Editing a nanobody against an archaeal DUF1922 protein

The target is a DUF1922 domain-containing protein from Archaea: MTEKERFWIIKCPRCHTHQIADSRNKSKTCSQCSRRFEILDLPILASAKDAREARAIVAELKMPRTTLSEPKVI

The starting binder is a 124-residue nanobody: QVQLQESGGGLVQAGGSLRLSCTVSGRTFSYHIMGWFRQAAGKGREFVAAMSGLGDTTYHTDSVKGRFTISKDSAKNTMYLQMNSLKPEDTAVYYCAHDVVLRARTGEFTATNWGQGTQVTVSS

Predicted structure:
């Protein structure tokens, strides 16, 4: 039996903003650029069982990337 | 850049067990879907198991369900595949993958970033 988590993390196909989609819906309107798109046509990048987890995933994906290791001087 | 290093493959008798490991390094988000794929000689690469980014939900292909268990240790940035009750048909090169995506229309998992693979050979 294949389990399906309630929430999917996707990118808007126009502006590439990470967004949370309800896995039971067919479409979503991008909150950033207003493009309406079909969820089933997009790659699902991550999934979560509840909205709290989905929000945590998106928040992490939006954080500026930082590294604790310093690069070697070129 | 994400780097993947697989280990744990080998030769085992039917009915035996192996545990595969995949160490992920580089700039990674712990929330990506990660998984295992395998490729038997003369066949295409097929999905084996995946886990959600937070690790609470796992997916297994029907032929391994109940025998294989995917897990991870986030502190070590390592994913595992525990393979029990191995059968000769499980013989394949096993690949770990990061940035696994689910194709919702078909229910398929796909990936573009793989490790080098580790050979698992199950003899009768």
């Amino acid at each position: 039996m294949t389990e399906k988590e309630r929430f999917w993390i996707i990118k808007c196909p126009r502006c590439h903003t990470h967004q949370i989609a309800d896995s039971r819906n067919k479409s979503k309107t991008c909150s950033q650029c207003s493009r309406r798109f079909e969820i089933l046509d997009l790659p699902i990048l991550a999934s979560a069982k509840d909205a709290r987890e989905a929000r945590a995933i998106v928040a992490e994906l939006k954080m500026p990337r930082t590294t604790l290791s310093e690069p070697k001087v070129i | 850049q994400v780097q993947l290093q697989e280990s744990g493959g080998g030769l085992v008798q039917a009915g035996g067990s192996l545990r595969l490991s995949c160490t992920v390094s580089g700039r990674t988000f712990s929330y990506h879907i990660m998984g295992w794929f395998r490729q038997a000689a003369g066949k295409g690469r097929e999905f084996v198991a995946a886990m959600s980014g937070l690790g609470d939900t796992t997916y297994h292909t029907d032929s391994v369900k109940g025998r294989f268990t995917i897990s991870k240790d986030s502190a070590k940035n390592t994913m595992y595949l525990q393979m029990n009750s191995l059968k000769p048909e499980d013989t394949a090169v096993y690949y770990c993958a990061h940035d696994v995506v689910l194709r919702a229309r078909t229910g398929e998992f796909t990936a573009t970033n793989w490790g080098q693979g580790t050979q698992v050979t199950v003899s009768s």

The site on the target combines a helical face carrying Glu53, Ile57 and Glu60 with a strand running through Ile44 and Ala46. Beside the strand, Trp8, Leu40 and Pro43 offer nonpolar surface, and the N-terminal loop presents the acidic Glu5. The nanobody's CDR1 lies against the helix, CDR2 reaches from the helix to Glu5, and CDR3 covers the region around Trp8 and Ile44.

Every structure and outcome here is a computed prediction, with no binding measurements behind it. Each candidate is made from the best design so far, the incumbent, and compared with it. Residues are numbered sequentially along each chain, not by an antibody scheme.

1. Y31I leaves predicted binding about the same. In CDR1, Tyr31 rests against Ile57 and Glu60 of the target helix. Isoleucine keeps Glu60 but trades Ile57 for Leu61, while the binder's Leu102 loses touch with the target's Trp8. One nonpolar contact on the helix seems about as useful as another, and the starting design remains the incumbent.

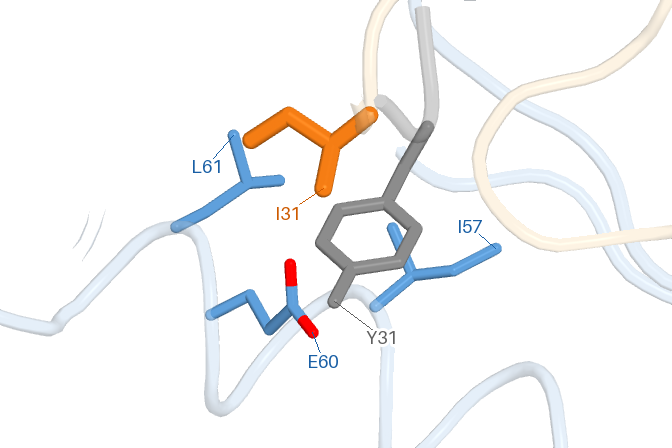
Y31I beside Ile57, Glu60 and Leu61, with the old side chain in gray, the new one in orange and the target's residues in blue. Only one of the repeated predictions is pictured each time, with dashes for its possible hydrogen bonds; the text follows the consensus of the predictions, so the two can differ.

2. L54F brings a predicted gain. This CDR2 position meets the target's Glu53 and Ile57 both before and after the edit, so the benefit may come from a broad ring covering the same stretch of helix more fully. It comes even though the binder's Asp56 moves near the like-charged target residue Glu5, and the binder's Leu102 slips off Trp8. Phe54 is carried forward.

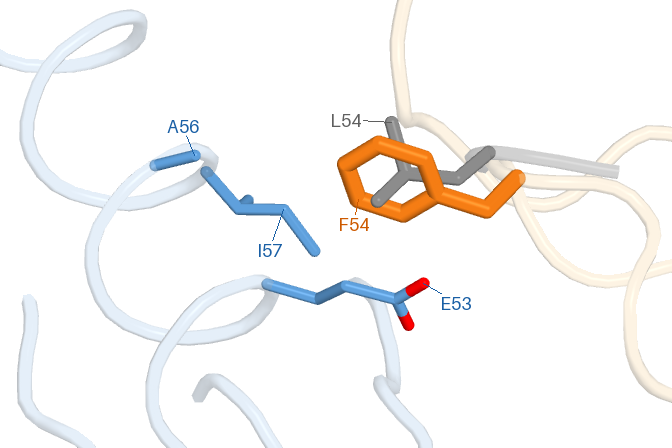
L54F with the target's Glu53, Ala56 and Ile57.

3. For A104P, the predicted effect is positive. In the incumbent, Ala104 of CDR3 touches only the target's Trp8, whereas proline also reaches Leu40 and Ile44. Its compact ring is a plausible match for this nonpolar cluster, and because proline restricts the backbone, it may also hold the loop in a shape that suits the site. Pro104 joins the incumbent.

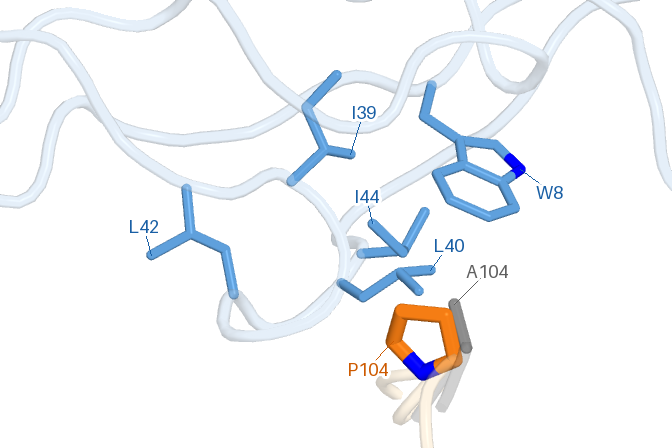
A104P among the target's Trp8, Leu40 and Ile44.

4. L102P produces a large predicted loss. Leu102 of CDR3 lies against the target's Ile44, and the two share a hydrogen bond between their backbones. Proline retains both interactions, but the nanobody settles differently: its Tyr31 gains Leu61 and its Arg105 makes a backbone hydrogen bond with Leu40, while its Ser52 loses a hydrogen bond to Glu5. Proline's constrained backbone may be awkward where the loop meets the target strand. Leucine stays.

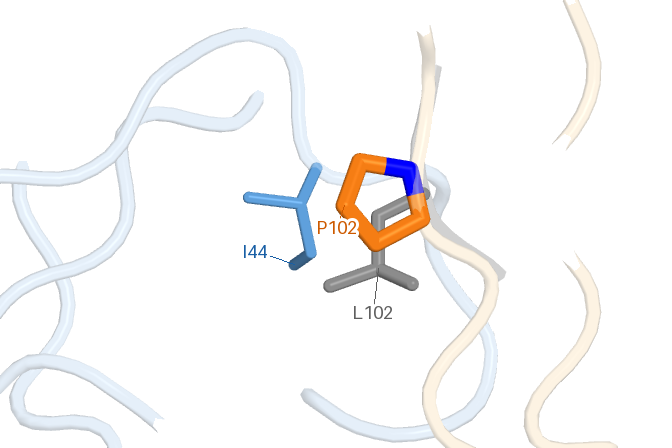
L102P next to the target's Ile44.

5. The predicted effect of Y59L is negative. Tyr59 of CDR2 only grazes the target's Glu3 and Ser47, and leucine keeps just the faint contact with Glu3. The binder moves, bringing CDR1 against more of the helix but costing CDR2 the hydrogen bond from Ser52 to the target's Glu5 and the contact between Asp56 and the target's Lys49. The tyrosine may help seat CDR2 despite its light touch, and it is retained.

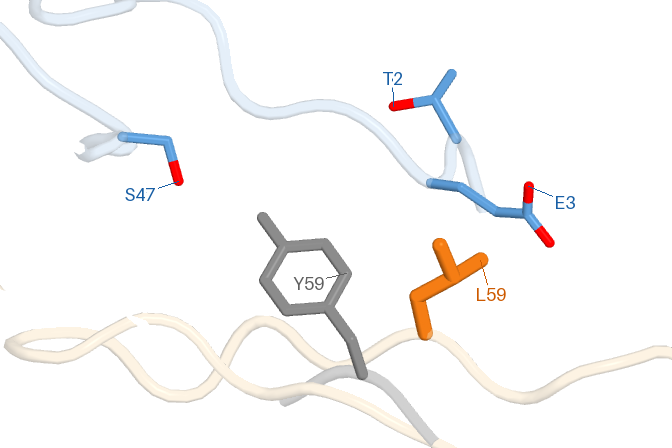
Y59L near the target's Thr2, Glu3 and Ser47.

6. With P104V comes a large predicted loss. Valine touches the same target residues as proline, namely Trp8, Leu40 and Ile44, so the contacts do not explain the drop. The two side chains are similar in size and both nonpolar, which suggests that proline's ring shape or its hold on the backbone is what matters. The incumbent keeps Pro104.

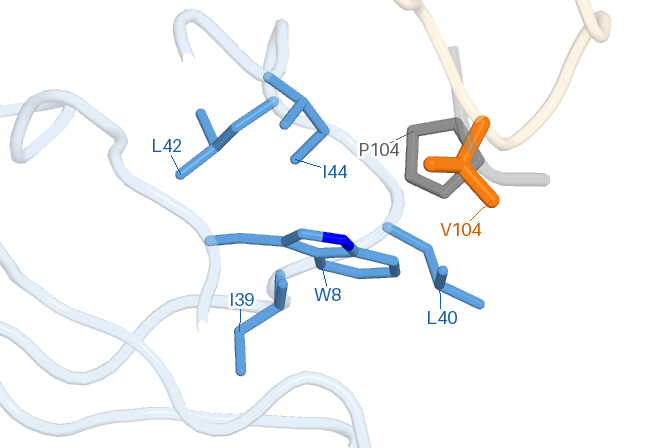
P104V with the target's Trp8, Leu40 and Ile44.

7. L102S is a predicted loss. The backbone hydrogen bond to the target's Ile44 survives, but the short, polar serine no longer makes leucine's side-chain contact with that residue. The position appears to do two jobs, pairing with the strand and covering its nonpolar surface, and serine does only the first. The edit is dropped.

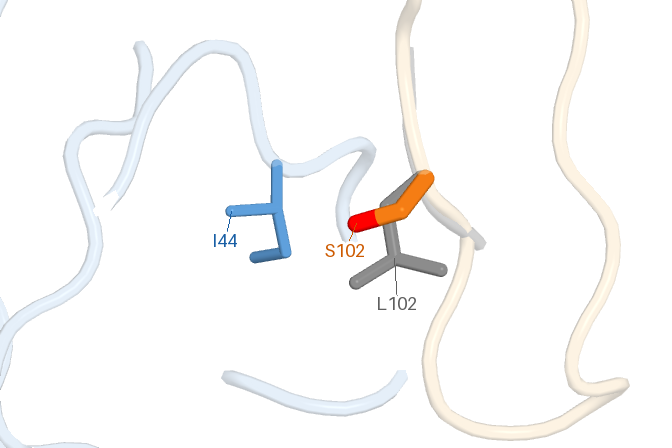
L102S beside the target's Ile44.

8. For L102G, the predicted effect is strongly negative. Like serine, glycine preserves the backbone hydrogen bond to the target's Ile44 and gives up the side-chain contact. Having no side chain, it also allows the backbone more freedom, and a looser CDR3 could be why this loss is the larger of the two. Leu102 remains in place.

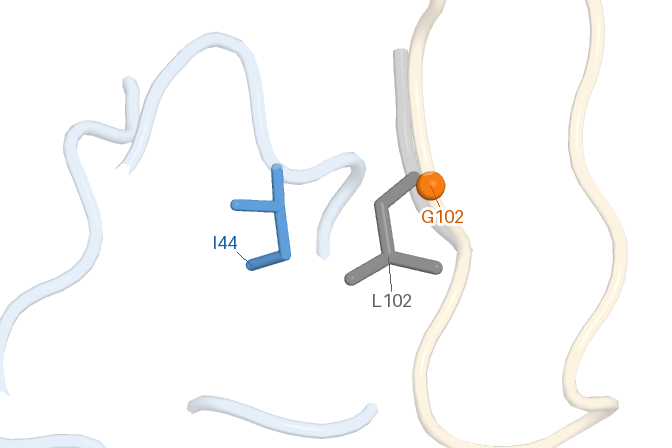
L102G beside the target's Ile44.

9. R103T yields a predicted loss. Arg103 of CDR3 leans on the target's Pro43, while the shorter threonine merely brushes the stretch from Leu40 to Pro43. The neighboring binder residue Arg105 gains a backbone hydrogen bond with Leu40 and closer contact with Asp41, but these do not make up the difference. Arginine's long aliphatic stem may be the useful part here, and the incumbent keeps it.

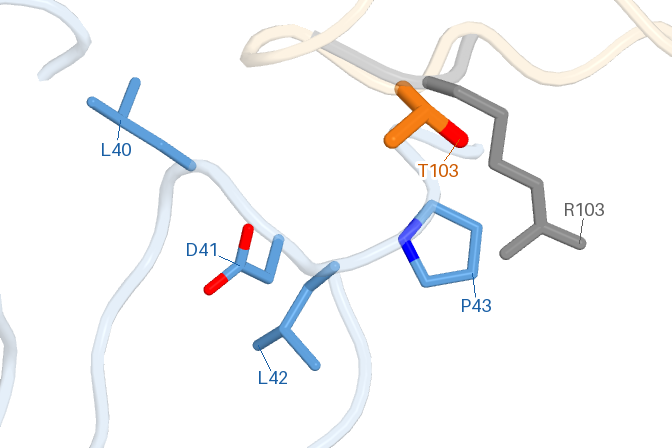
R103T along the target's Leu40, Asp41, Leu42 and Pro43.

10. S52T gives a predicted gain. Ser52 of CDR2 forms a hydrogen bond with the target's Glu5, and threonine keeps that bond while also fitting snugly against the glutamate. The likely advantage is the extra methyl group, which adds contact surface without sacrificing the hydroxyl that suits an acidic partner. Thr52 is carried forward with Phe54 and Pro104.

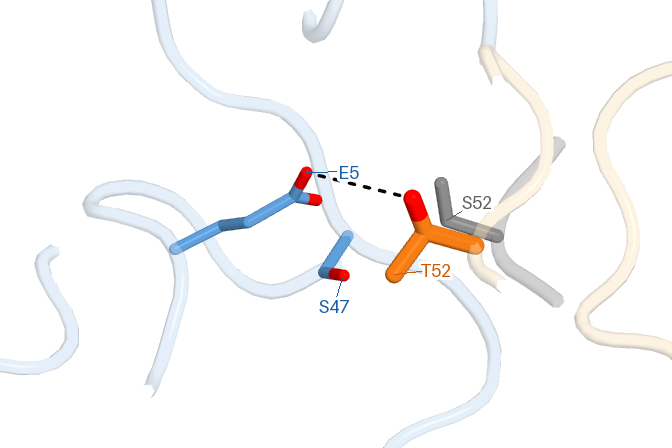
S52T with the target's Glu5 and Ser47.

11. The predicted effect of L102Y is positive. In the current incumbent, Leu102 touches the target's Met1 and Ile44. Tyrosine keeps both, preserves the backbone hydrogen bond with Ile44 and extends to Trp8. Elsewhere, the binder's Phe29 gains Ile57 and its Phe109 gains Met1. Taken with serine, glycine and proline, this suggests that the position favors a large side chain with nonpolar surface on an ordinary backbone. Tyr102 enters the incumbent.

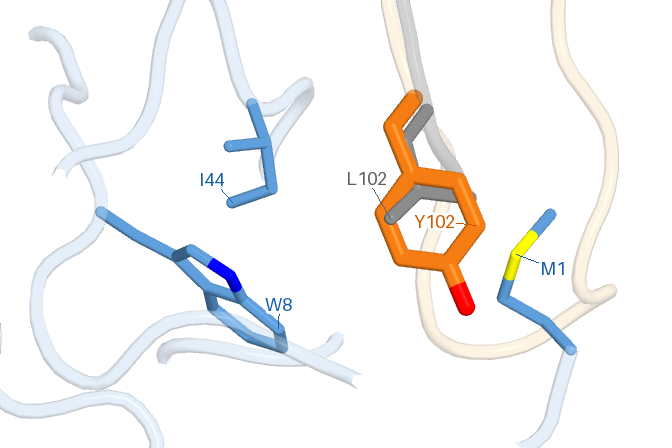
L102Y among the target's Met1, Trp8 and Ile44.

12. Y31I, now on the updated incumbent, again makes no appreciable predicted difference. This time isoleucine holds on to the target's Ile57 and Glu60 and adds Leu61. However, the nearby binder residue Phe29 loses its contacts with that same part of the helix, so the gain and the loss may cancel. The incumbent is unchanged.

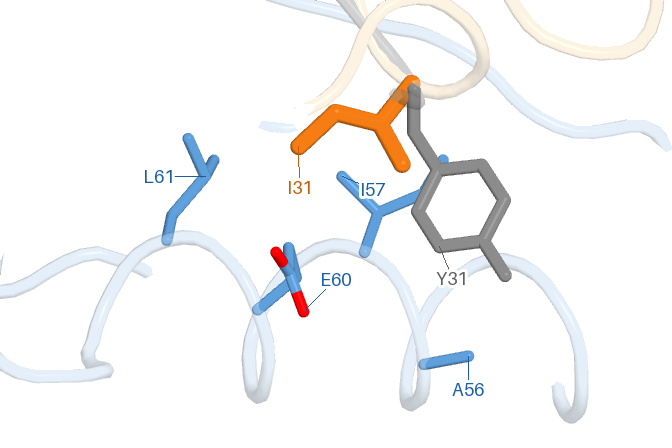
Y31I against the target's Ile57, Glu60 and Leu61.

13. V101Y leads to a large predicted loss. Val101 of CDR3 sits against the target's Pro43, and tyrosine keeps that contact while reaching Leu45. The binder's Arg103 also gains contact with Pro43, but its Phe29 comes away from Ile57, Glu60 and Leu61. Phe29 did the same in the previous candidate with no net cost, so the contacts explain this result poorly. The ring may simply be too bulky here, and valine stays.

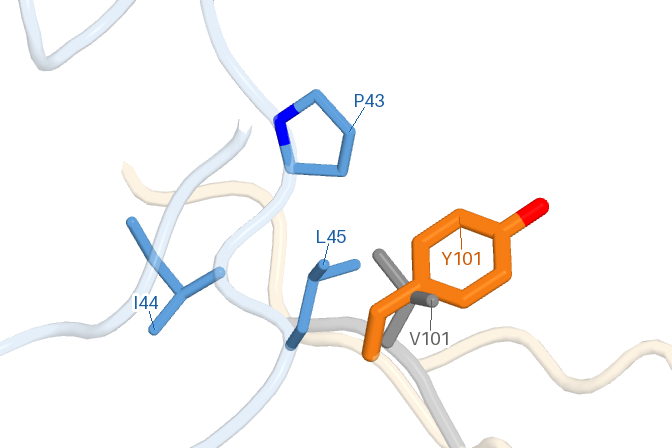
V101Y with the target's Pro43, Ile44 and Leu45.

14. For T57N, the predicted effect is negative. Thr57 of CDR2 touches the target's Glu3 and Glu5 and hydrogen bonds to the latter. Asparagine maintains the interactions with Glu5 but loses Glu3. Other binder residues also let go: Phe29 of Ile57, Asp56 of Lys49, and Ser30 of its backbone hydrogen bond to Glu60. Threonine's branched shape seems to contribute something beyond hydrogen bonding, and it is retained.

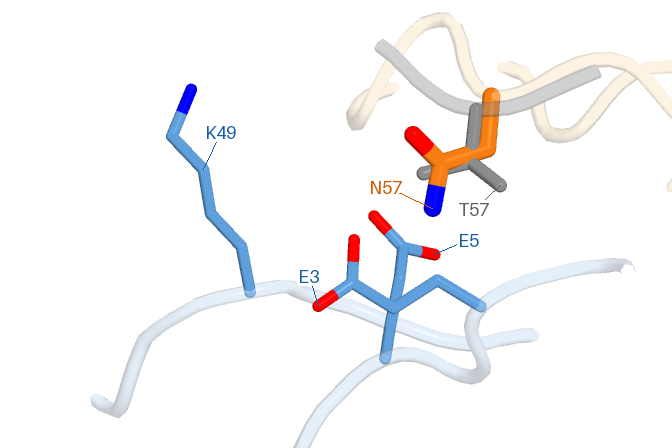
T57N near the target's Glu3, Glu5 and Lys49.

15. P104H causes a large predicted loss. Histidine still touches the target's Trp8 but loses Leu40 and Ile44, and the nanobody changes position. Its Phe29 leaves the helix, and new contacts from its Tyr31, Arg103 and Arg105 do not compensate. A larger, more polar ring probably fits this cluster badly, and like alanine and valine it lacks proline's backbone constraint. Pro104 stays.

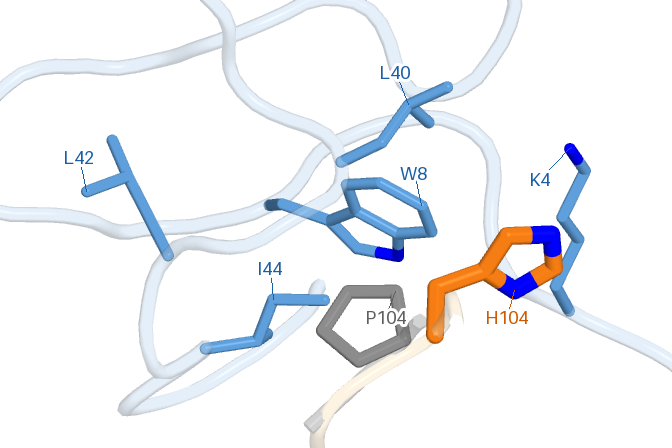
P104H with the target's Trp8, Leu40 and Ile44.

16. F54I results in a predicted loss. Phenylalanine spans the target's Glu53 and Ile57, whereas isoleucine reaches only Glu53. In the binder's CDR1, Phe29 also loses Ile57 and Leu61, and Ser30 loses its backbone hydrogen bond to Glu60. Phenylalanine has now outperformed both leucine and isoleucine, which suggests that this patch of helix rewards the breadth of a ring. The edit is not kept.

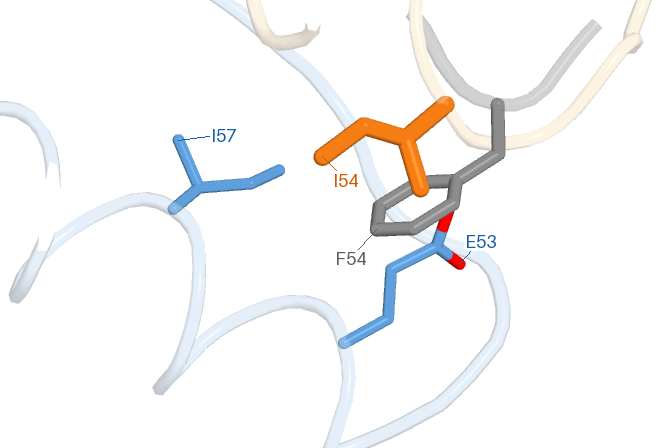
F54I beside the target's Glu53 and Ile57.

17. With Y31F, predicted binding is essentially unchanged. Removing the hydroxyl leaves the ring against the target's Ile57 and Glu60, although the binder's Phe29 again loses its helix contacts. The hydroxyl appears dispensable, and the isoleucine candidates suggest that even the ring is optional. The incumbent keeps Tyr31.

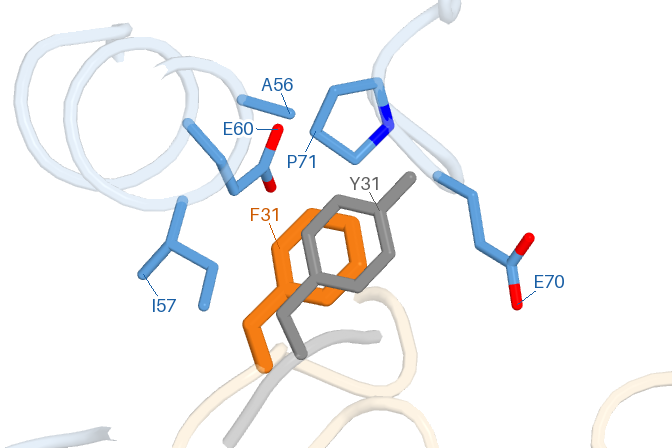
Y31F with the target's Ala56, Ile57 and Glu60.

The best design overall carries S52T + L54F + L102Y + A104P. It shows a large predicted gain over the starting nanobody, and its interface is modelled with confidence.

Its sequence is: QVQLQESGGGLVQAGGSLRLSCTVSGRTFSYHIMGWFRQAAGKGREFVAAMTGFGDTTYHTDSVKGRFTISKDSAKNTMYLQMNSLKPEDTAVYYCAHDVVYRPRTGEFTATNWGQGTQVTVSS

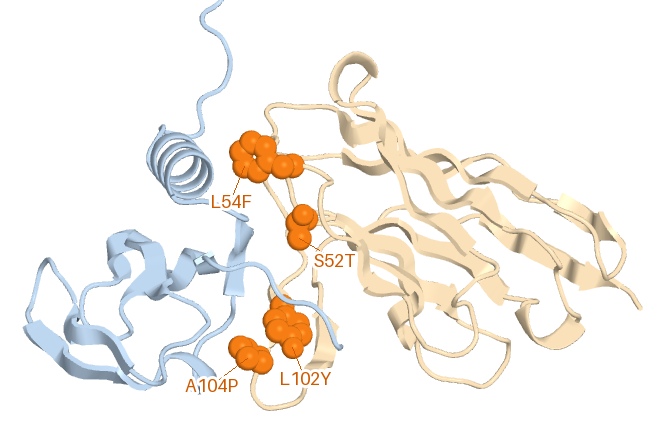
The final complex, with the target in pale blue, the binder in pale orange and the side chains that differ from the start as orange spheres.

So what does this target want from a binder? Around its Trp8, Leu40 and Ile44, the predictions favor a closely fitted CDR3. Binder position 102 does best with tyrosine, which covers Met1, Trp8 and Ile44 while its backbone bonds to the strand, and position 104 does best with proline. Next to the target's Pro43, a compact valine is preferred at 101 and a long arginine at 103. The binder's Arg105 forms a salt bridge with Asp41, though no candidate tests its value.

In CDR2, the predictions favor an aromatic ring at 54 against the target's Glu53 and Ile57, threonines at 52 and 57 that both touch and hydrogen bond to Glu5, and tyrosine over leucine at 59. CDR1 position 31 is more forgiving, with tyrosine, phenylalanine and isoleucine faring about equally on the helix.

The changes the predictions argue against most strongly all fall in CDR3: tyrosine at 101, glycine or proline at 102, and valine or histidine at 104. Serine at 102, threonine at 103, isoleucine at 54 and asparagine at 57 are also predicted losses. Touching more target residues is not enough by itself, since the favored side chains seem to be those that add contact while suiting the shape of their loop.